The target is an RNA-binding protein from Methanosarcinales.

Target sequence: MSQKKPLVQAVGDKKFTLMELVPKNGVIPEIQARVYIGSGDRDTIDHVKQRIGYPDLTHGANLELPYILEACVRHQEERFVKFFNEAHSITTRLHMLELLPGIGKKLMWSIIDEHKKGDFKSFQDIHERIPSLHDPAKVLAHRIEEELKDDFIKYRLFTTPPRRQRPA

Starting nanobody, numbered sequentially along the chain: QVQLVESGGGLVQAGGSLRLSCAASGFTSSILTMAWYRQAPGKEREWVAAIETDDGFTKYADSVKGRFTISRDNAKNTVYLQMNSLKPEDTAVYYCYVRSDDRYWGQGTQVTVSA

Backbone model:
């Protein structure tokens, strides 16, 4: 028996929740394994079916995920620049900036010291003021992807924990 | 009636290997994903490895990458987890997971890795 067309897999733009969506009747998305869905309505989508986990993503969705996340971050530049302006210590030995891939203690202090001179205005401003931070949007997208992949990640900056799953 | 029957768990010394099996039967909808999860005492359940049925694409949690291999027998709807270079921290109840129209779980099989 032929199965229903695959559900559309998407990522939310606020907490980056992975979801399956039901397309509207008669609509066949051209990219069945890739959809970006923000907070607004989409003409091709009927409703959200359910939240899914990283292992539920199709091969196509896995390939597209890093690019979709980067696009989401770039689309929300003001939000993520604010993250850099407001980042703070989590513990006496761990800072929010250090959770970002490629940012160790030395780079963290460079960012903190530069911020003392005035708020960052854009991703370009961050890069120009801290040249070793080549592409803040890619760094942020990589962190979001790490959080989506790791059910037990100790600190979550941008995502919510997965739903607790219990045996029947 | 949907059934997931796990086997292959047991006690093994660190550095050893085990092969888990899960036979899936009774599904009326297409199986989309087959996976293994595990739950150590006092911890939440975590995914370990997954395989997509349409093209055989596999993914692994970072903690097991390079040591574990998920595979599938399409003809029998059976998923396997080959676990090599086992460490004591791999000790857990391992659960078969199948996603079709809904999420289905096996009863679990105990894997214990002694130092």
């Amino acid at each position: 028996m032929s199965q229903k067309k695959p559900l559309v897999q998407a990522v939310g733009d606020k907490k980056f929740t992975l979801m399956e969506l039901v397309p509207k009747n008669g609509v066949i998305p051209e990219i069945q394994a890739r959809v970006y869905i923000g907070s607004g309505d989409r003409d091709t989508i009927d409703h959200v079916k359910q939240r899914i986990g990283y292992p539920d993503l199709t091969h196509g969705a896995n390939l597209e995920l890093p690019y979709i996340l980067e696009a989401c971050v770039r689309h929300q530049e003001e939000r993520f620049v604010k993250f850099f302006n407001e980042a703070h210590s989590i513990t006496t030995r761990l800072h929010m900036l250090e959770l970002l891939p490629g940012i160790g203690k030395k780079l963290m202090w460079s960012i903190i010291d530069e911020h003392k001179k005035g708020d960052f205005k854009s991703f370009q401003d961050i890069h120009e003021r801290i040249p070793s931070l080549h592409d803040p949007a890619k760094v942020l997208a990589h962190r979001i992807e790490e959080e989506l992949k790791d059910d037990f990640i100790k600190y979550r900056l941008f995502t919510t924990p997965p739903r607790r799953q219990r045996p029947a | 009636q949907v059934q997931l029957v796990e086997s292959g768990g047991g006690l093994v010394q660190a550095g050893g290997s085990l092969r888990l099996s899960c036979a899936a039967s009774g599904f009326t909808s297409s199986i989309l994903t087959m996976a293994w999860y595990r739950q150590a005492p006092g911890k939440e359940r975590e995914w370990v490895a997954a395989i997509e049925t349409d093209d055989g694409f596999t993914k692994y949690a970072d903690s097991v990458k390079g040591r574990f291999t998920i595979s599938r027998d399409n003809a029998k709807n059976t998923v396997y987890l080959q676990m090599n270079s086992l460490k004591p921290e791999d000790t857990a109840v391992y659960y078969c997971y199948v996603r079709s129209d809904d999420r289905y779980w096996g009863q679990g099989t105990q894997v214990t890795v002694s130092a």

Every structure and outcome here is a computer prediction of the interface, and none comes from a lab measurement.

A note on the first mutant, Arg99 to Lys in the binder's CDR3: predicted binding goes up. Lysine keeps arginine's salt bridge to the target's Glu20, and it still sits near the like charge of the target's Lys49. Elsewhere, the binder's Arg103 loses a hydrogen bond to the target's Gln50. These contacts don't explain the gain, but Lys99 becomes part of the baseline, the best design so far.

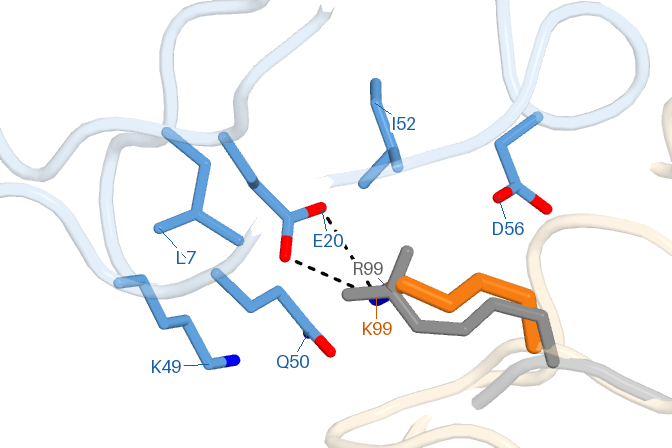
Arg99 to Lys near the target's Glu20 and Lys49, with the old side chain in gray, the new one in orange and target residues in blue. The close-ups each come from a single predicted structure, whose polar contacts are dashed; the description keeps to bonds found in a majority of the models.

With Arg103 to Gly in place, also in CDR3, the binder is predicted to fall far below the baseline. Arginine only grazes the target's Gln50, Arg51, Gly53, Asp56 and Gln165, and glycine makes no lasting contact. That is a large penalty for such light contacts, so the flexibility of glycine may also be unsettling the loop.

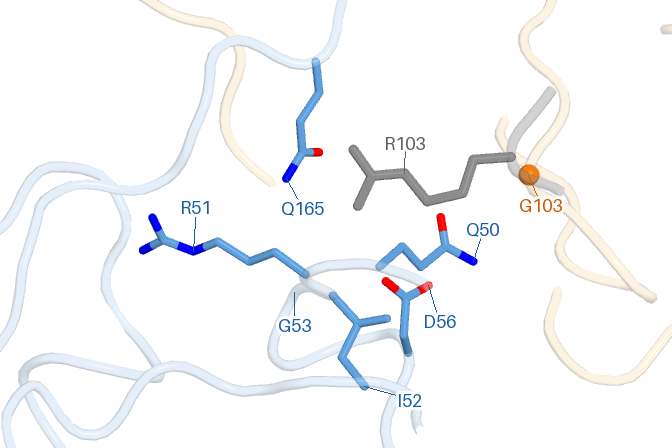
Arg103 to Gly beside the target's Gln50, Arg51 and Asp56.

Modeling suggests that pairing Ala50 to Arg in CDR2 with Lys99 to Arg costs the binder much of its affinity. Ala50 had rested against the target's Pro55, and the mutant cannot be placed reliably. Since the starting design engaged the target with Arg99, suspicion falls on a long, charged side chain crowding the spot alanine filled, though that edit is not tested alone.

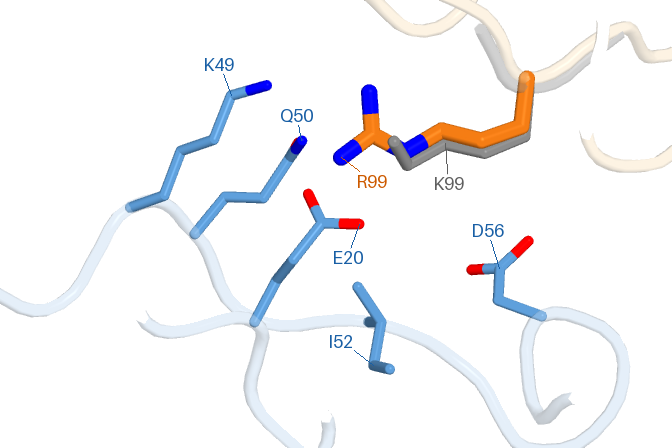
Lys99 to Arg, overlaid on the baseline pose near the target's Glu20 and Lys49.

For Glu52 to Gln together with Phe57 to Leu, both in CDR2, predicted binding drops sharply. Gln52 trades contact with the target's Thr58 for hydrogen bonds to the backbone of its Pro55 and Leu57, and the binder's Arg45 gains one to the backbone of the target's Arg166. Where the phenylalanine lay against the target's His59 and Asn62, leucine reaches only His59. The lost ring may outweigh the new bonds, but this mutant alone cannot separate the edits.

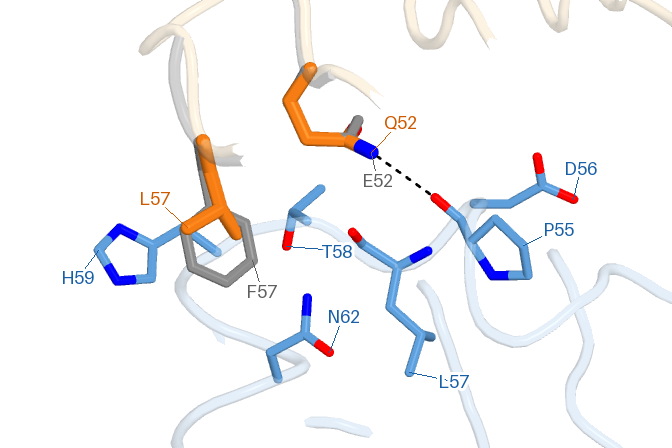
Glu52 to Gln and Phe57 to Leu along the target's Pro55 to Asn62 stretch.

With Asp55 to Leu in CDR2, the binder is expected to underperform the baseline. The aspartate hydrogen-bonds to the target's His59, which a hydrocarbon side chain cannot do, and leucine finds no stable contact in its place. The binder's Phe57 also slips off the target's Asn62, suggesting that Asp55 helps seat its neighbor.

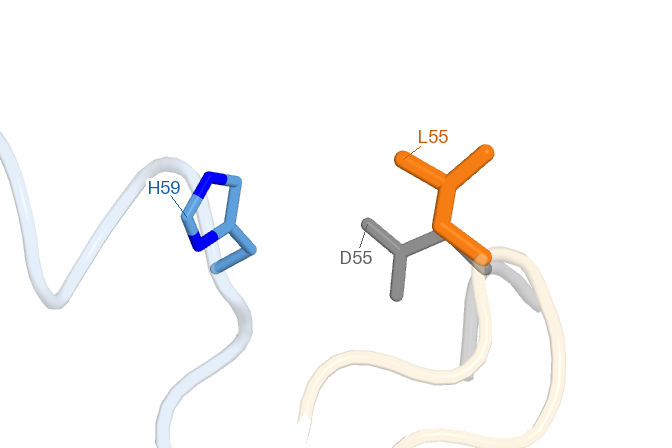
Asp55 to Leu next to the target's His59.

Modeling points to a large loss of affinity upon changing Lys99 to Ile. The salt bridge to the target's Glu20 is no longer possible, and no dependable binding arrangement emerges. Lysine and arginine both form that bridge, so a positive charge on a long side chain seems to matter more than relief from the nearby Lys49 of the target.

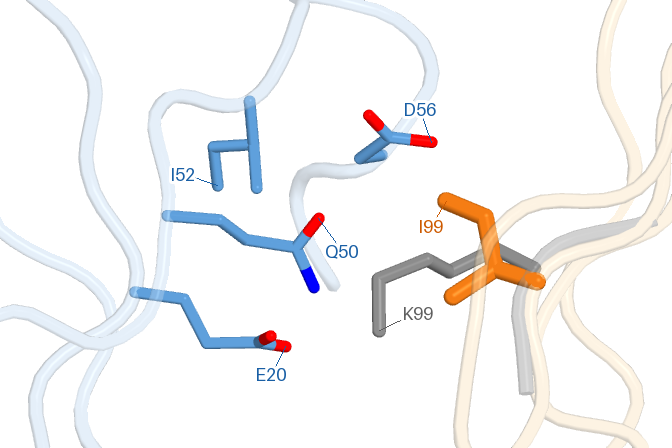
Lys99 to Ile, overlaid on the baseline pose near the target's Glu20 and Asp56.

A note on Phe57 to Thr combined with Tyr97 to Glu in CDR3: predicted binding goes far down. The mutant's position on the target becomes uncertain. It gives up the ring that covered the target's His59 and Asn62, as well as the tyrosine that touched and hydrogen-bonded to the target's Asp56. Glutamate could also repel that aspartate, so either edit might be responsible.

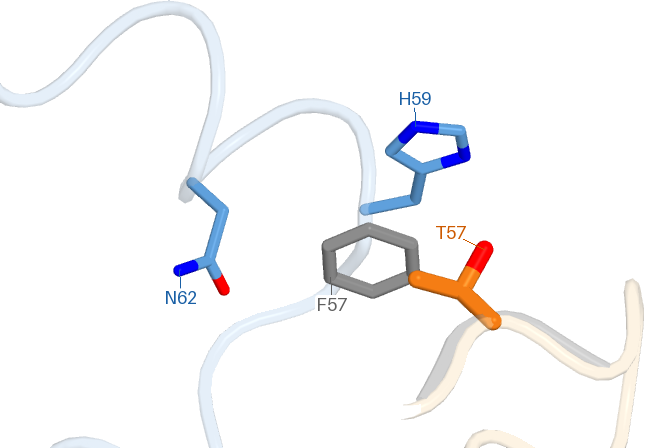
Phe57 to Thr, overlaid on the baseline pose by the target's His59 and Asn62.

With Asp55 to Thr and Phe57 to Thr in place, the binder is predicted to trail the baseline badly. Both original residues meet the target's His59, one through a hydrogen bond and one through its ring. Short threonines probably cannot cover the same patch, and the model finds no convincing fit. How the edits share the blame is unknown.

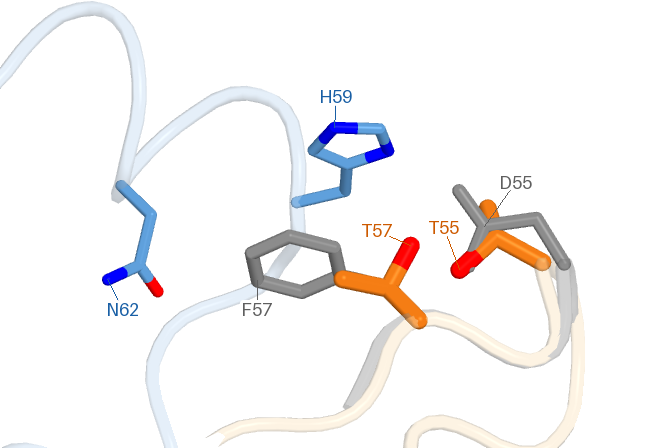
Asp55 to Thr and Phe57 to Thr, overlaid on the baseline pose by the target's His59 and Asn62.

Modeling suggests that the binder loses a great deal of affinity upon changing Glu52 to Phe. Glutamate lies against the target's Thr58, while the phenylalanine mutant has no trustworthy placement. A rigid ring is plausibly too bulky here, and it offers no polar group to the target backbone close by.

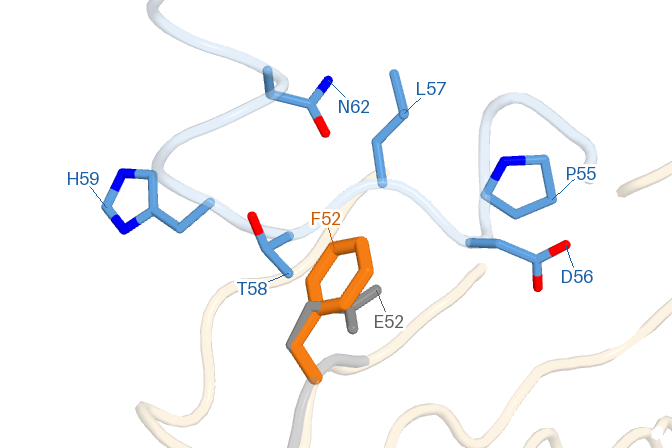
Glu52 to Phe, overlaid on the baseline pose near the target's Pro55, Leu57 and Thr58.

For Asp55 to Pro, predicted binding goes down. Like leucine, proline gives up the hydrogen bond to the target's His59 and makes no consistent contact of its own. The binder's Glu52 picks up a hydrogen bond to the His59 backbone, apparently not enough to compensate. The similar results from such differently shaped replacements suggest that aspartate's polar contact is what counts.

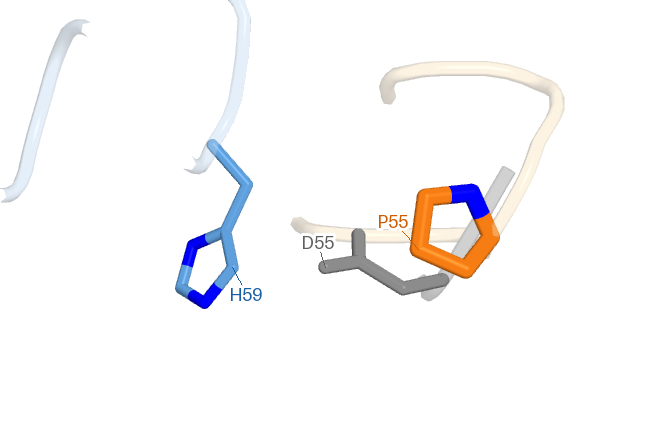
Asp55 to Pro next to the target's His59.

With Tyr97 to Trp and Arg103 to Gly together, the binder is expected to do far worse than the baseline. Tryptophan stays aromatic but lacks tyrosine's hydroxyl, the natural partner for the target's Asp56, and the complex cannot be modeled with confidence. Gly103 was already very costly alone, so this says little about tryptophan.

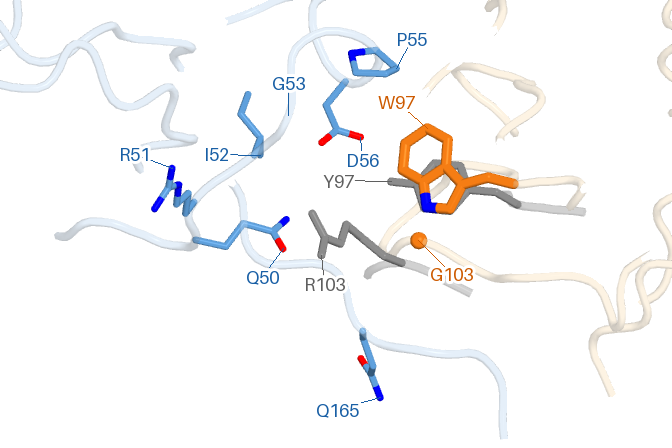
Arg103 to Gly and Tyr97 to Trp near the target's Gln50, Arg51 and Asp56.

Modeling indicates a steep loss of affinity upon changing the binder's Lys59 to His in CDR2. Lysine hydrogen-bonds to the backbone of the target's Tyr54, Pro55 and Leu57 while lying against Tyr54, Pro55 and Asn62. Histidine is shorter, stiffer and mostly neutral, so it probably cannot stand in for an amino group among backbone carbonyls. No reliable arrangement is found for the mutant.

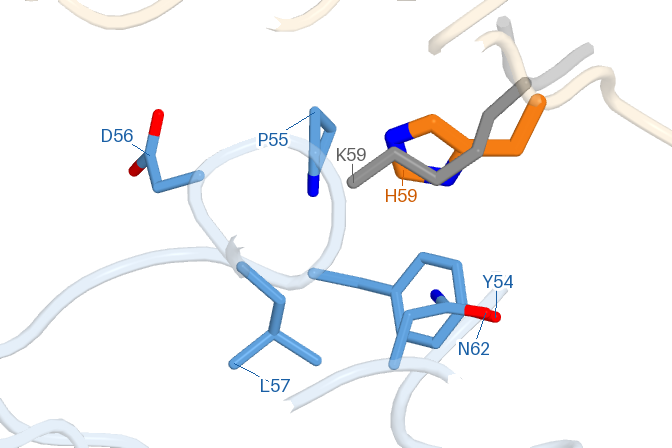
The binder's Lys59 to His near the target's Tyr54, Pro55, Leu57 and Asn62.

A note on Asp55 to Asn with Tyr97 to Ser: predicted binding falls a long way. The model cannot settle on how this mutant sits. Asparagine could in principle still hydrogen-bond to the target's His59, whereas serine is probably too short to reach the target's Asp56 as tyrosine did. That makes Ser97 the likelier cause, although neither edit is isolated.

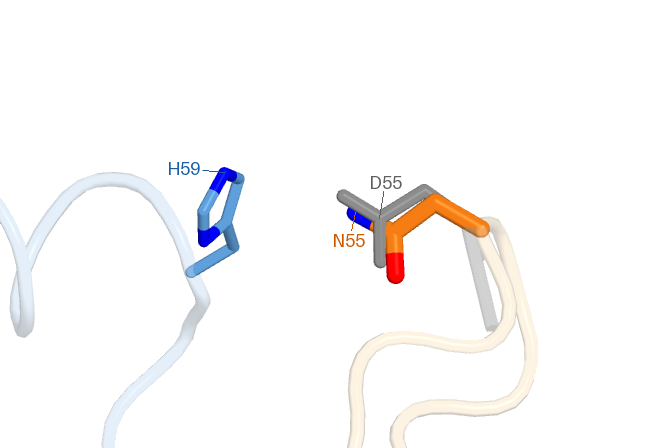
Asp55 to Asn next to the target's His59.

With Arg103 to Thr in place, the binder is predicted to roughly match the baseline. Arginine's scattered, light contacts shrink to a brush with the target's Gln50. The positive charge therefore seems dispensable, and glycine's poor showing may reflect having no side chain at all. The baseline keeps Arg103.

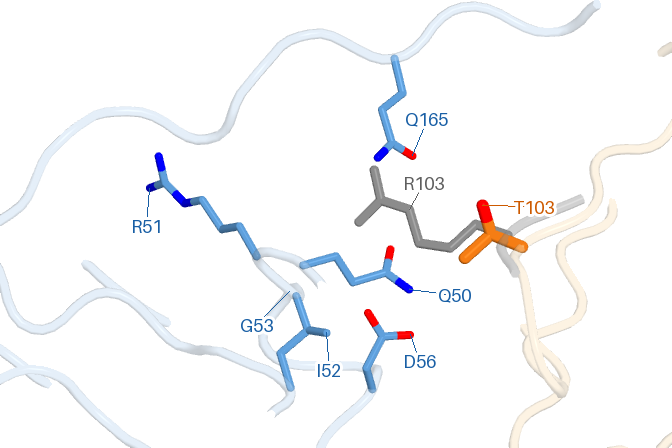
Arg103 to Thr beside the target's Gln50 and Arg51.

Modeling suggests that the binder gains affinity upon changing Glu52 to Gln alone. Glutamine stays against the target's Thr58 and adds hydrogen bonds to the backbone of its Pro55 and Leu57. An amide can donate hydrogen bonds to carbonyls, which a charged carboxylate cannot, and this likely explains the gain. It also implicates Phe57 to Leu in the earlier double mutant's decline. Gln52 joins the baseline.

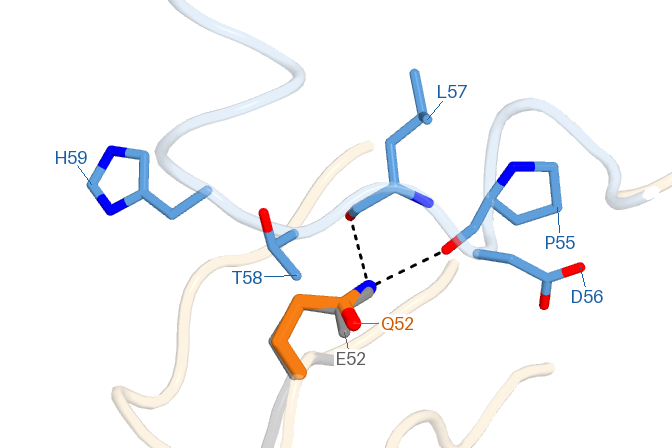
Glu52 to Gln near the target's Pro55, Leu57 and Thr58.

For Asp101 to Leu together with Arg103 to Met, both in CDR3, predicted binding goes up. The backbone at position 101 keeps its hydrogen bond to the target's Gln50 and adds one to Lys49. Methionine settles against the target's Gln50 and Ile52, where arginine made only glancing contacts, and the binder's Asp102 gains a salt bridge to the target's Lys49. A flexible, nonpolar side chain plausibly suits Ile52, but the credit belongs to the pair, and both edits are carried forward.

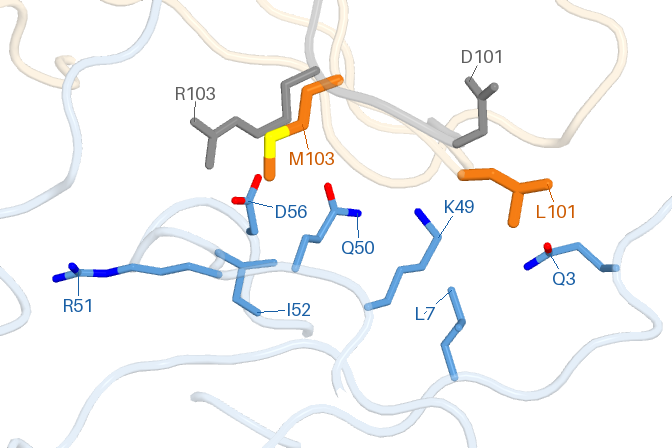
Asp101 to Leu and Arg103 to Met near the target's Lys49, Gln50 and Ile52.

With Leu101 to Asn and Met103 to Ala in place, the binder is expected to fall well short of the new baseline. It adopts a different pose, in which Asn101 touches the target's Ile103 and hydrogen-bonds to its backbone, while Ala103 holds no stable contact. Losing methionine's contact with the target's Gln50 and Ile52 may release the loop, though Asn101 could contribute too.

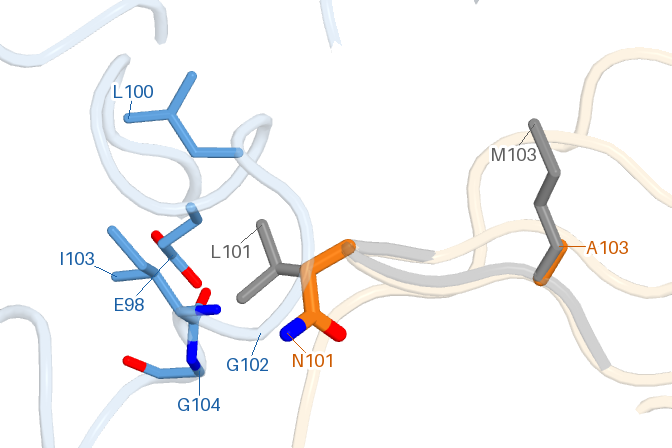
Leu101 to Asn and Met103 to Ala, with the previous binder overlaid on the new pose near the target's Gly102, Ile103 and Gly104.

Modeling suggests that the binder keeps about the same affinity upon changing Thr28 to Asn in CDR1. Threonine only skims the target's Met1, and asparagine makes no persistent contact, as might be expected at the fringe of an interface. The binder's Asp55 also loses some close contact with the target's His59, with no clear cost. The baseline keeps Thr28.

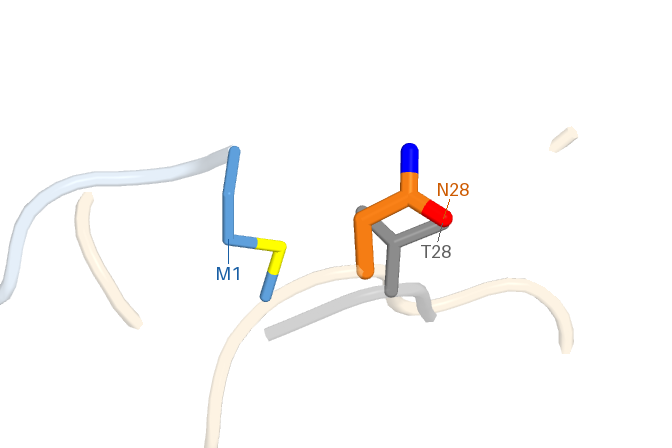
Thr28 to Asn near the target's Met1.

The best design overall carries Glu52 to Gln, Arg99 to Lys, Asp101 to Leu and Arg103 to Met. It is predicted to bind far better than the starting nanobody, and its interface is modeled with confidence.

Final sequence: QVQLVESGGGLVQAGGSLRLSCAASGFTSSILTMAWYRQAPGKEREWVAAIQTDDGFTKYADSVKGRFTISRDNAKNTVYLQMNSLKPEDTAVYYCYVKSLDMYWGQGTQVTVSA

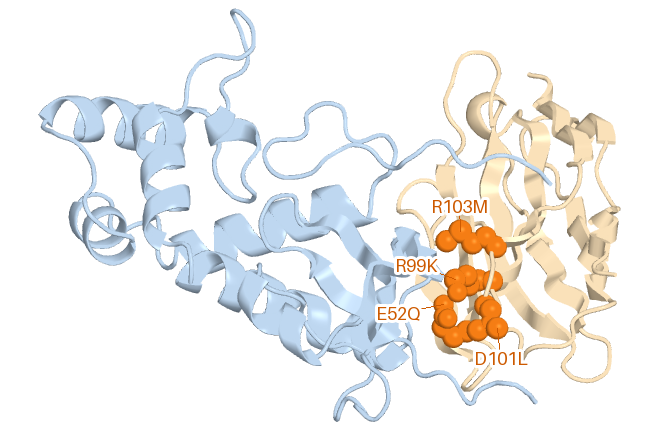
The whole final complex, with the target in pale blue, the binder in pale orange and the changed side chains as orange spheres.

The predictions favor a binder that meets the target's Tyr54 to Asn62 stretch with well-fitted hydrogen-bonding groups. On the binder, that means Lys59 and Gln52 reaching the target's backbone, Asp55 pairing with its His59, and an aromatic ring at 57 covering its His59 and Asn62. A small residue at 50 against the target's Pro55 and a tyrosine at 97 facing its Asp56 also look worth keeping, though both were changed only alongside other edits.

In CDR3, the models favor a positive charge at 99 for the target's Glu20, with lysine ahead of arginine. They also favor Leu101 and Met103 together, with the loop meeting the target's Lys49, Gln50 and Ile52 and the binder's Asp102 supplying a salt bridge. The framework adds contacts that no edit tested, including Trp47 on the target's Tyr54 and Pro55, Lys43 and Glu46 on its Phe152, and Arg45 and Trp105 on its tail.

The predictions argue against a bulky ring at binder position 52, nonpolar residues at 55 or 99, a smaller side chain at 57, histidine at 59 and glycine at 103. They also favor keeping the existing pose and contacts intact, since several mutants gain a new hydrogen bond and are still expected to bind less well.